# A nanobody against a firefly S1 motif protein

Target, an S1 motif domain-containing protein from Photinus pyralis: MDFNRILNKINAAGIGKERKLLKVHEMEVGKVYEIEKFKSIFNAYGRGIVCELTDHVAFFLPQRMAREINDETITQFNKLKMGVVLKQDIIDEGLPQIQLVPIETND

Starting nanobody: DVQLVESGGGLVQAGGSLGLSCAASGTLYKFNLMGWYRQAPGKQREMVATSGSGGRLTYADSAKGRFTISRDNAKNTVYLQMNSLKPEDTAVYYCNYFQFDLTIRAGNYWGQGTQVTVSS

Modelled complex:
């Protein structure tokens, strides 16, 4: 069993039956995906953060970002209208650039 | 560092109105959430209303229809207009300022609190 299959099972268990997992390679660069809710989860590999997106989709934050976001910050983020965006799929032949941004409201 | 200067508060009869304000100063980030929380004796601090820098407003059920949060982004100031006040609104009201940047560095700041007392 490869590592990617194990990770997908862990992530699927954390997001419940109703949500499809969005993977980074499926994201459109520059598109802001609206986050309905941030949740912290805890599994066999430690703490993660899931972003419940619109249309019953979920996105897991990279662990490097999740380590910087504690539960108090999640509480405040859930009072903001937030989005997740892929800025570039590769930076310096390294990791994709994922950002969390507030979304402007029409009010 | 961020400093918060609250004003308003006081004693008012049931059915009355009162306005609170809170000005933030110091090292301020573009992305922030300002709001009002309250704590009555023997109770936990609870959210009353929040205003995000992107324009999103959130109200506790107890505040809807009676309280209005607004902000002046140029002055980094949030206001809470409280109408139709009830004795159960009696509490210390705290300004809260939460901010973050694109590197996910965040800060959460609280005012000193101001007493609101609503007499029956």

The site spans a helical stretch of the target around Gln76 to Lys79, neighbouring strands that carry Met82 and Pro102, and a loop containing Thr105. Numbering is sequential along each chain. All structures here are computed, and changes in binding come from a model's assessment of each interface, not from measurement.

Every edit is to the nanobody. Each mutant is made from, and compared with, the best design so far, called the incumbent.

## The loops around target Gln76 and Lys79

What happens with L33A in CDR1 and N108T in CDR3?

Prediction: The mutant ranks far lower, and the model cannot place it with confidence. Binder Leu33 rests against target Gln76, Lys79 and Leu80, while binder Asn108 hydrogen-bonds to that same glutamine. Both replacements have less reach, so either could loosen the hold on the helix.

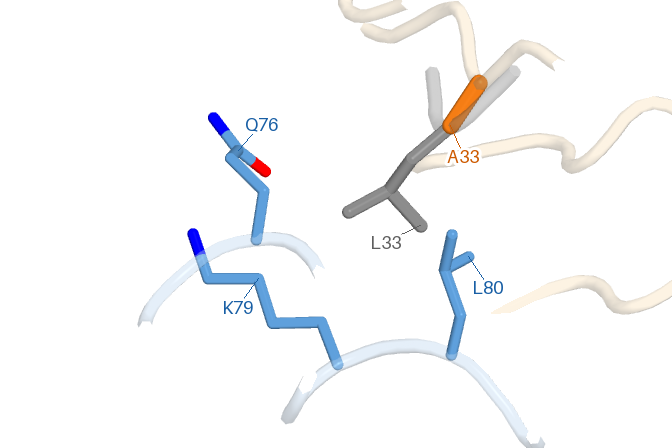
L33A beside target Gln76, Lys79 and Leu80, with the old side chain gray, the new one orange and target residues blue. In every panel, a dashed line is a polar contact in that particular model; the text follows the consensus of the predictions, so the two can differ.

How do L102I and N108I, both in CDR3, fare?

Prediction: Binding is predicted to be far worse, with no reliable pose. Binder Leu102 only grazes target Gln99, Leu100 and Val101, so it has little contact to lose. Isoleucine at 108 cannot make asparagine's side-chain hydrogen bond to target Gln76, a plausible cause.

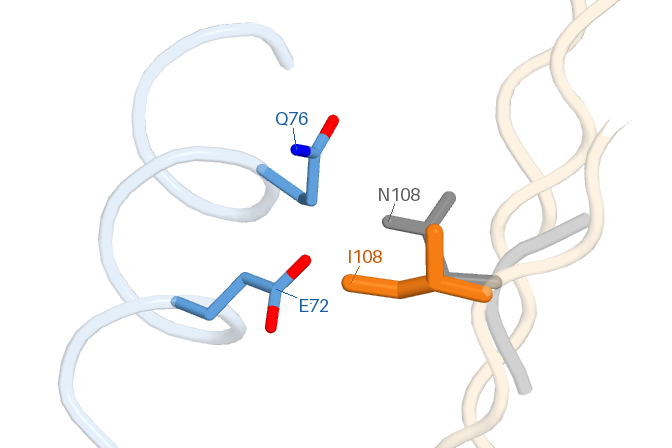
N108I with target Glu72 and Gln76.

What comes of T58N in CDR2 with L102P in CDR3?

Prediction: This mutant ranks higher and becomes the incumbent. Binder Thr58 hardly reaches target Lys79, whereas the longer asparagine hydrogen-bonds to its backbone. The binder's new Pro102 only brushes target Gln99, but its ring may steady CDR3. Either edit could be responsible, and both carry forward.

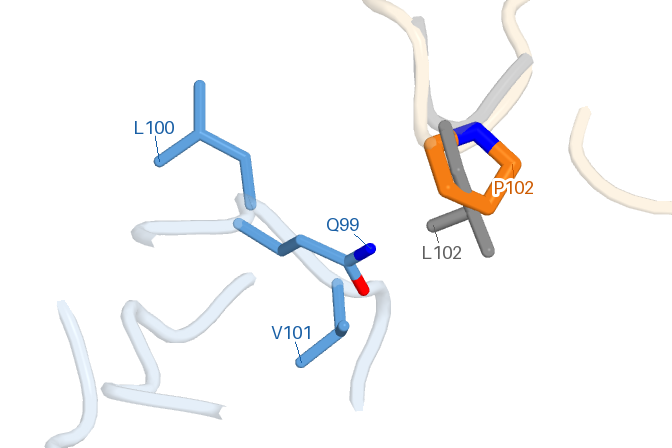
L102P with target Gln99, Leu100 and Val101.

## CDR2 beside target Leu80

What do R56W and N58E do to CDR2?

Prediction: They rank far lower, leaving the binding mode uncertain. Binder Arg56 lies along target Leu80 and Lys81 and hydrogen-bonds to the Leu80 backbone, which a rigid tryptophan may be unable to copy. Glutamate at 58, unlike asparagine, has no side-chain hydrogen to offer a backbone carbonyl.

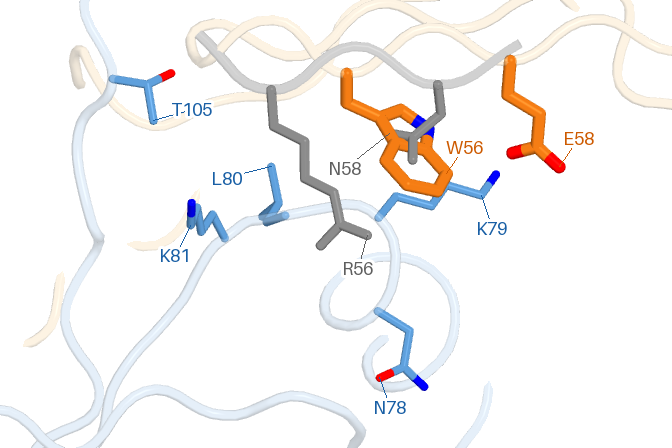
R56W and N58E with target Asn78 to Lys81 and Thr105.

What if two CDR2 glycines gain side chains, through G52Y and G54N?

Prediction: The mutant is predicted to bind far worse, and no dependable pose emerges. Binder Gly52 sits just within reach of target Leu80, and Gly54 bonds backbone to backbone with target Thr105. Side chains may crowd this close approach or restrict the loop's turn.

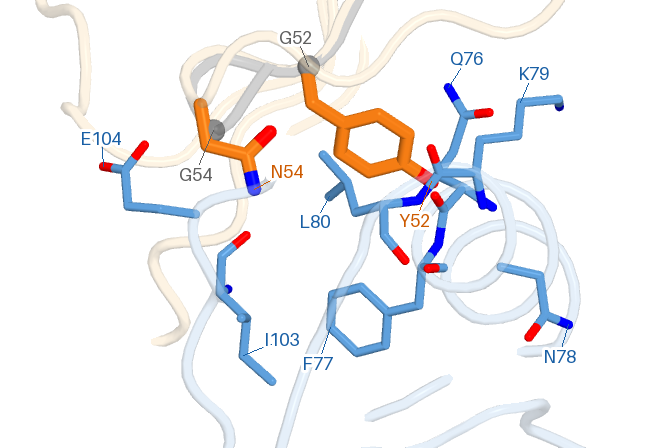
G52Y and G54N laid onto the earlier design's pose, near target Gln76 to Leu80, Ile103 and Glu104.

## CDR3 and CDR1 on the hydrophobic surface

How does CDR3 respond to I104L and A106T?

Prediction: The pair ranks higher, making a new incumbent with both edits. Binder Ile104 touches target Ile69 and Leu100; leucine, branched farther out, shifts toward Met65, Glu68 and Ile69. Binder Thr106 lightly meets target Thr73, where alanine has no lasting contact. The gain cannot be assigned to one edit.

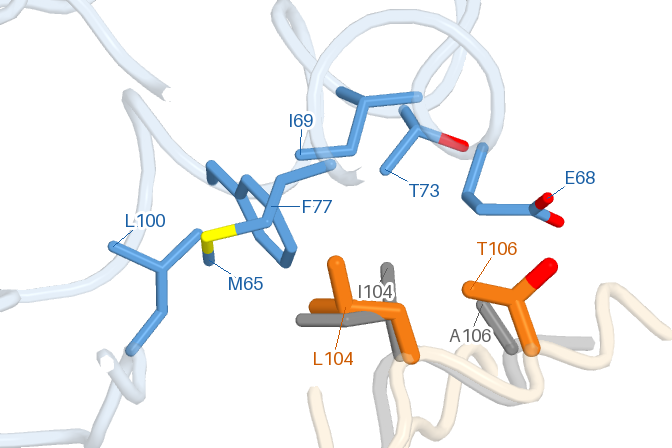
I104L and A106T with target Met65, Glu68, Ile69, Thr73, Phe77 and Leu100.

What about F31Y in CDR1 together with the reversal L104I?

Prediction: Binding is predicted to be better, and this mutant takes over as incumbent. Binder Tyr31 covers target Val101 and Pro102, just as phenylalanine does. The restored Ile104 trades target Met65 and Glu68 for Phe77 and Leu100 while keeping Ile69, a more uniformly nonpolar setting that may suit it. Binder Ser53 also settles against target Pro102.

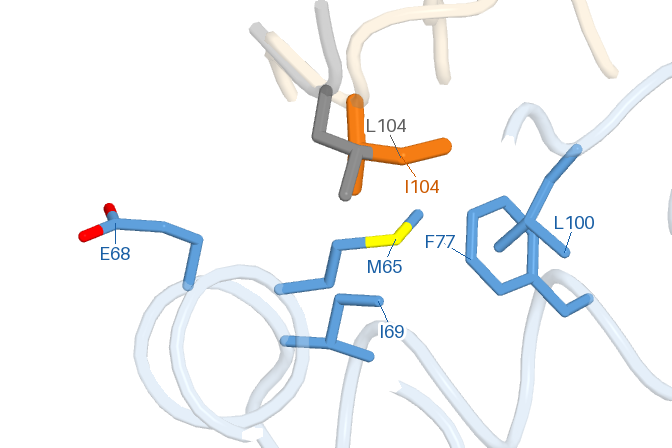
L104I with target Met65, Glu68, Ile69, Phe77 and Leu100.

## CDR2 and the CDR3 phenylalanines

Where do S53D and N58I in CDR2 leave the design?

Prediction: It ranks about level, so the incumbent stays. Binder Asp53 keeps serine's contact with target Pro102. Binder Ile58 leans on target Lys79 in place of the backbone hydrogen bond, and Ile104 loses target Phe77. Packing may therefore be able to stand in for that bond.

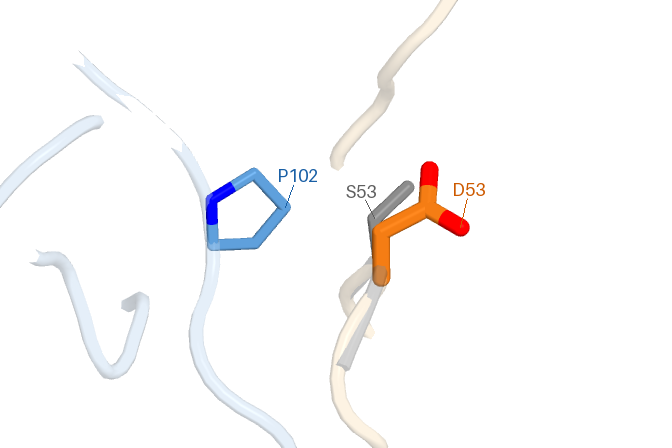
S53D with target Pro102.

What is the effect of two valines, G54V in CDR2 and F100V in CDR3?

Prediction: The ranking falls far, and the model finds no convincing complex. Binder Phe100 spans a hydrophobic patch of target Phe77, Leu80, Met82 and Pro102, which valine is probably too small to fill. Valine at 54 may also disturb the backbone pairing with target Thr105.

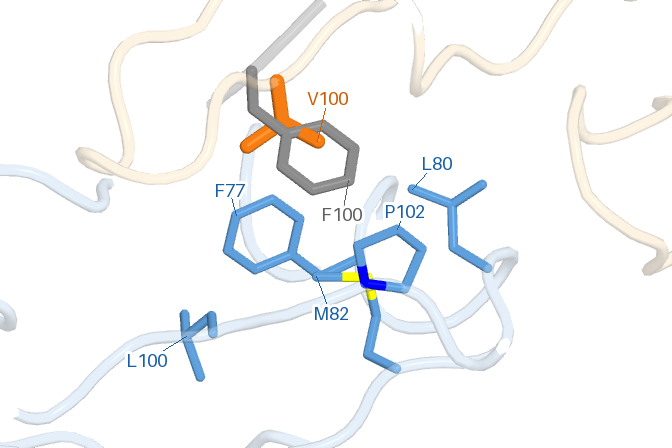
F100V with target Phe77, Leu80, Met82, Leu100 and Pro102.

How does G55S in CDR2 combine with F98N in CDR3?

Prediction: Far worse binding is expected, with the pose unresolved. Binder Gly55 only skims target Thr105 and Asp107, but Phe98 lies against target Thr73, Gln76 and Phe77. Exchanging that broad ring for a small polar amide is the likelier cause, though serine could also alter the CDR2 turn.

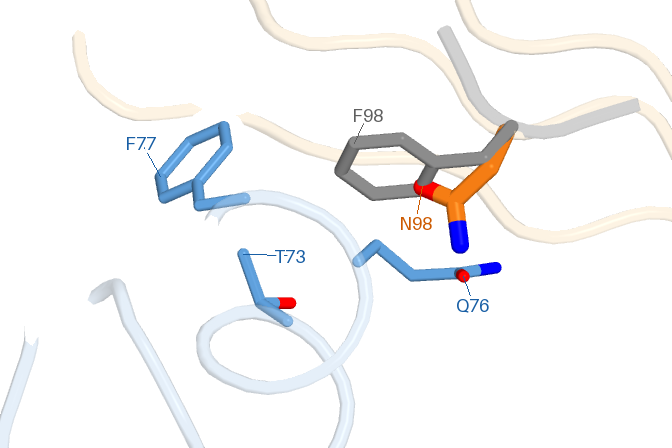
F98N laid onto the earlier design's pose, with target Thr73, Gln76 and Phe77.

What follows from G54Q and F100Y?

Prediction: This mutant ranks far lower. Binder Gln54 touches target Pro102 and Glu104 but lacks glycine's backbone bond to Thr105. Binder Tyr100 keeps target Phe77, Leu80 and Met82 and loses Pro102; its hydroxyl may be unwelcome among them. Binder Ser53, Arg56 and Ile104 also shed contacts, and new packing by Asn58 and Ile104 apparently does not compensate.

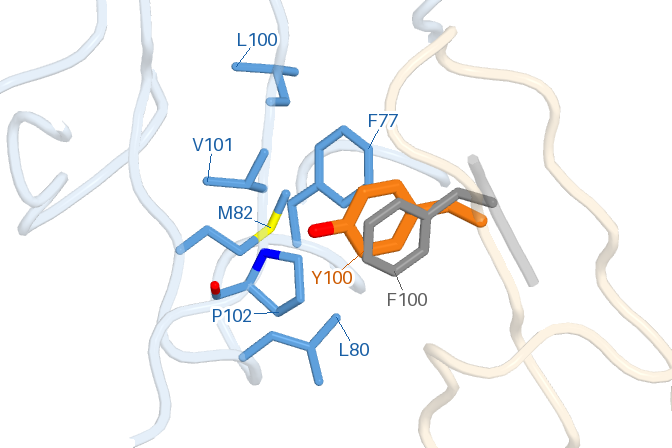
F100Y with target Phe77, Leu80, Met82 and Leu100 to Pro102.

## The rim of the site

How do R56Y in CDR2 and N108D in CDR3 compare with the incumbent?

Prediction: They are predicted to bind far worse, without a trustworthy pose. In the incumbent, binder Asn108 hydrogen-bonds to both target Glu72 and Gln76. Aspartate loses the amide donor and would put a negative charge beside the glutamate. Tyrosine at 56 may also follow target Leu80 and Lys81 less well than flexible arginine.

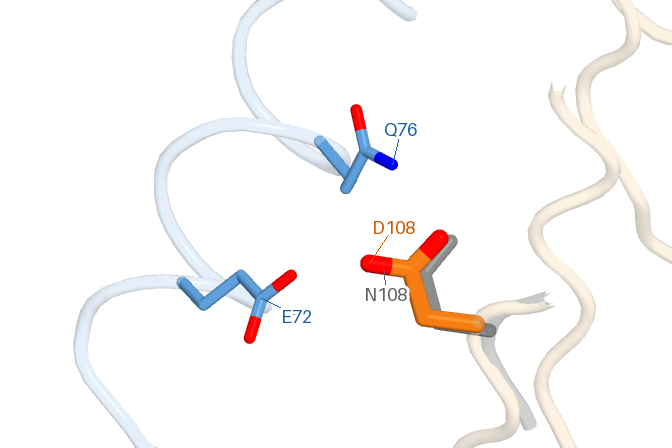
N108D laid onto the earlier design's pose, with target Glu72 and Gln76.

What results from Y31F and N108T?

Prediction: The mutant ranks lower. Binder Phe31 still covers target Val101 and Pro102, but Thr108 makes no stable contact, giving up the bonds to target Glu72 and Gln76. Binder Ser53 and Ile104 slip off target Pro102 and Phe77, respectively. A pose survives N108T here, hinting that L33A contributed to the earlier collapse, although the backgrounds differ.

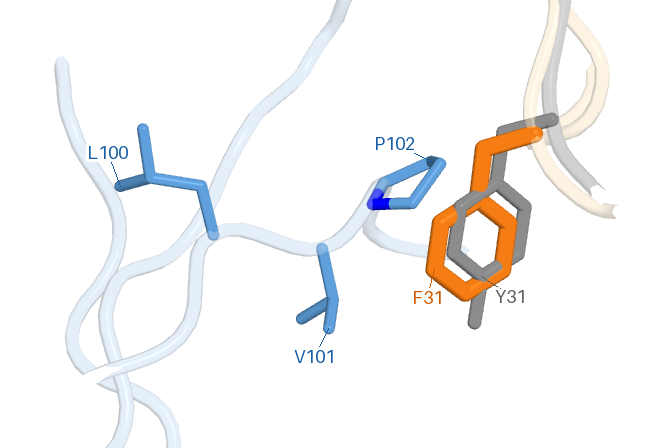
Y31F with target Leu100, Val101 and Pro102.

How does CDR2 take S53T and R56N?

Prediction: Binding is modelled as worse. Binder Thr53 meets target Pro102 as serine does. Binder Asn56 keeps target Leu80 but loses Lys81, suggesting that arginine's length is useful. Binder Ile104 also moves from target Phe77 toward Met65.

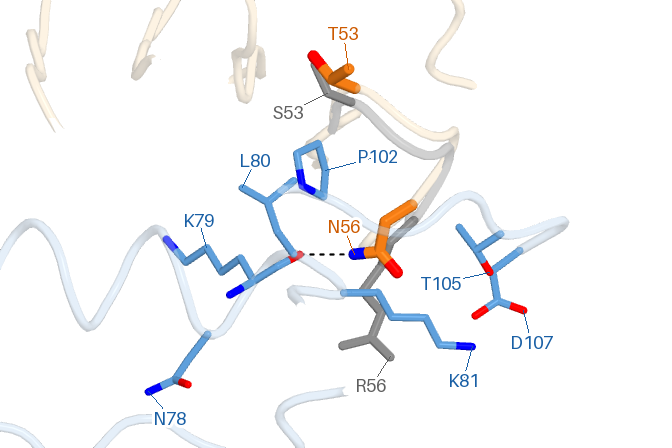
R56N and S53T with target Asn78 to Lys81, Pro102, Thr105 and Asp107.

What happens when Y31W accompanies G54V?

Prediction: The pair ranks lower. Binder Trp31 reaches the same target Val101 and Pro102 as tyrosine. Binder Val54 rests on target Pro102 and Glu104 without the Thr105 backbone bond, and binder Ser53, Pro102 and Ile104 lose contacts. Valine at 54 thus still permits a pose, which suggests F100V contributed when the two valines came together.

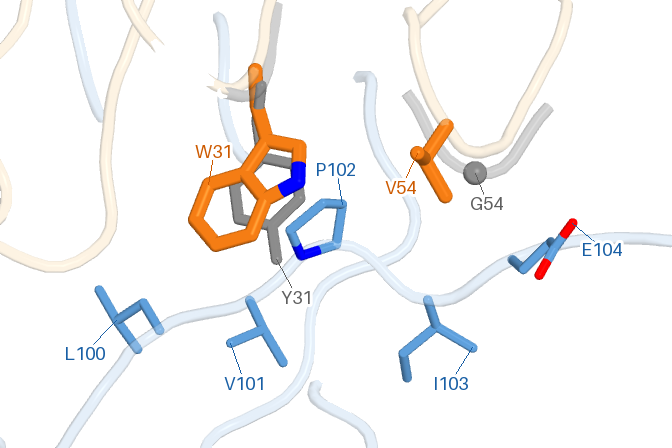
G54V and Y31W with target Leu100 to Glu104.

## The target's helical face

What do N96H and F98D do at the base of CDR3?

Prediction: The design ranks far lower and cannot be confidently positioned. Binder Asn96 hydrogen-bonds to target Gln76, a geometry the bulkier histidine may not match. Aspartate at 98 replaces the ring covering target Thr73, Gln76 and Phe77 with a charge that is probably costly to bury.

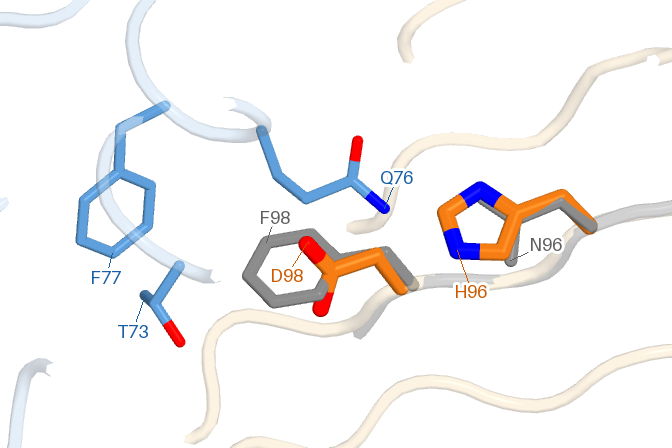
F98D and N96H laid onto the earlier design's pose, with target Thr73, Gln76 and Phe77.

How does the nanobody fare with L33M and R56A?

Prediction: It is predicted to bind worse. Binder Met33 preserves leucine's contacts with target Gln76, Lys79 and Leu80, whereas Ala56 retains Leu80 and loses Lys81, echoing asparagine there. Binder Ile104 again trades target Phe77 for Met65. A new backbone hydrogen bond from binder Gly55 to target Thr105 seems insufficient to offset the losses.

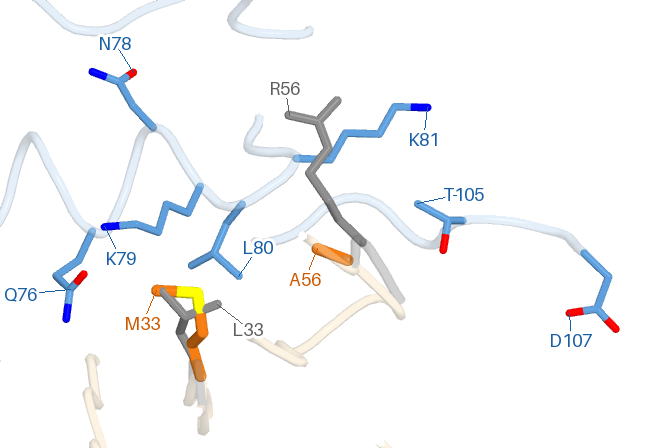
R56A and L33M with target Gln76, Asn78 to Lys81, Thr105 and Asp107.

What about N58D in CDR2 with D101S in CDR3?

Prediction: This mutant ranks far lower. Binder Asp58 loses the backbone bond to target Lys79 and scarcely touches it, despite their opposite charges. Position 101 only grazes target Leu100 either way. Binder Gly55 and Arg56 gain hydrogen bonds, while Ser53 and Ile104 lose packing. These contacts do not fully explain so large a drop.

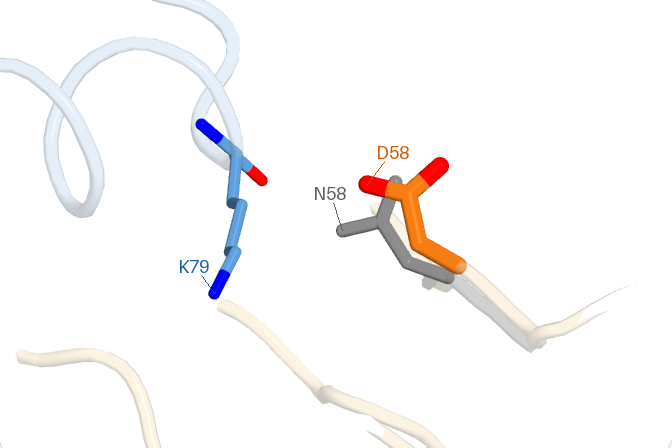
N58D with target Lys79.

What comes of F98N and I104F, which move a ring along CDR3?

Prediction: Binding is predicted to be far worse, with no settled pose. Asparagine again removes the binder's ring from target Thr73, Gln76 and Phe77. Phenylalanine at 104 does not rescue this and may itself be too bulky for isoleucine's place among target Ile69, Phe77 and Leu100.

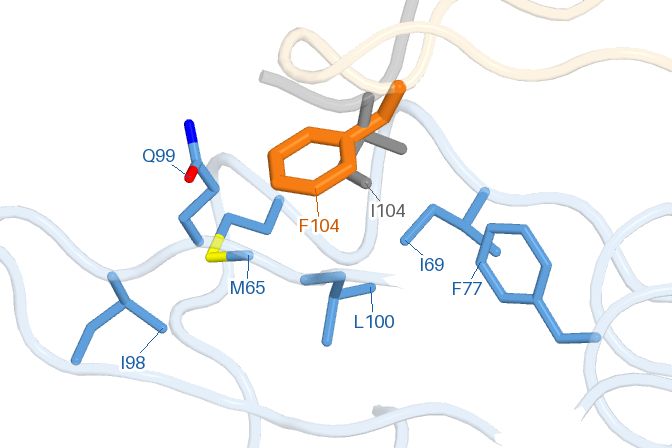
I104F with target Met65, Ile69, Phe77 and Ile98 to Leu100.

## The interface as a whole

The best design overall is the standing incumbent, carrying F31Y, T58N, L102P and A106T. It ranks far higher than the start and has a confidently predicted interface, in which the binder's Pro102 also pairs backbone to backbone with target Leu100.

Final nanobody: DVQLVESGGGLVQAGGSLGLSCAASGTLYKYNLMGWYRQAPGKQREMVATSGSGGRLNYADSAKGRFTISRDNAKNTVYLQMNSLKPEDTAVYYCNYFQFDPTIRTGNYWGQGTQVTVSS

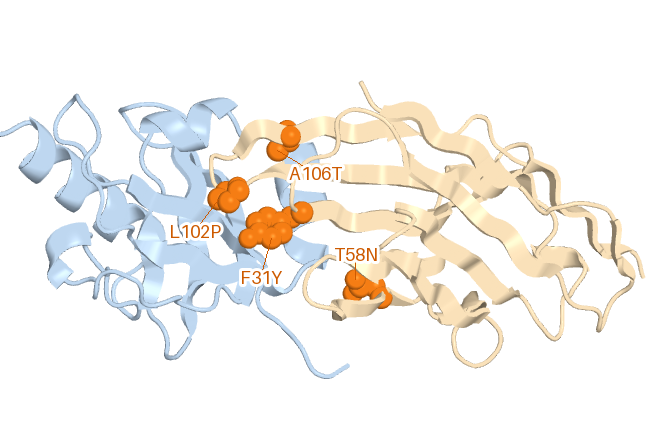
The whole final complex, with the target pale blue, the binder pale orange and side chains that differ from the start as orange spheres.

Because the edits come in pairs, preferences at single positions remain inferences. The predictions favor a hydrophobic centre: binder Phe98 over target Thr73, Gln76 and Phe77, Phe100 on the patch around target Met82, and aliphatic side chains at 33 and 104. Tyrosine at 31 covers target Val101 and Pro102, and proline suits binder position 102.

Around that centre, they favor neutral amides at binder 96 and 108 for target Gln76, with Asn108 also reaching Glu72. Binder Tyr37, never edited, hydrogen-bonds to target Lys79. CDR2 does best with a long arginine at 56, a neutral residue such as asparagine at 58, and glycine at 54 for backbone pairing with target Thr105.

On these predictions, a binder should avoid small or polar replacements for the two CDR3 phenylalanines, acids at 58 or 108, rings or short side chains at 56, and added bulk on the CDR2 glycines.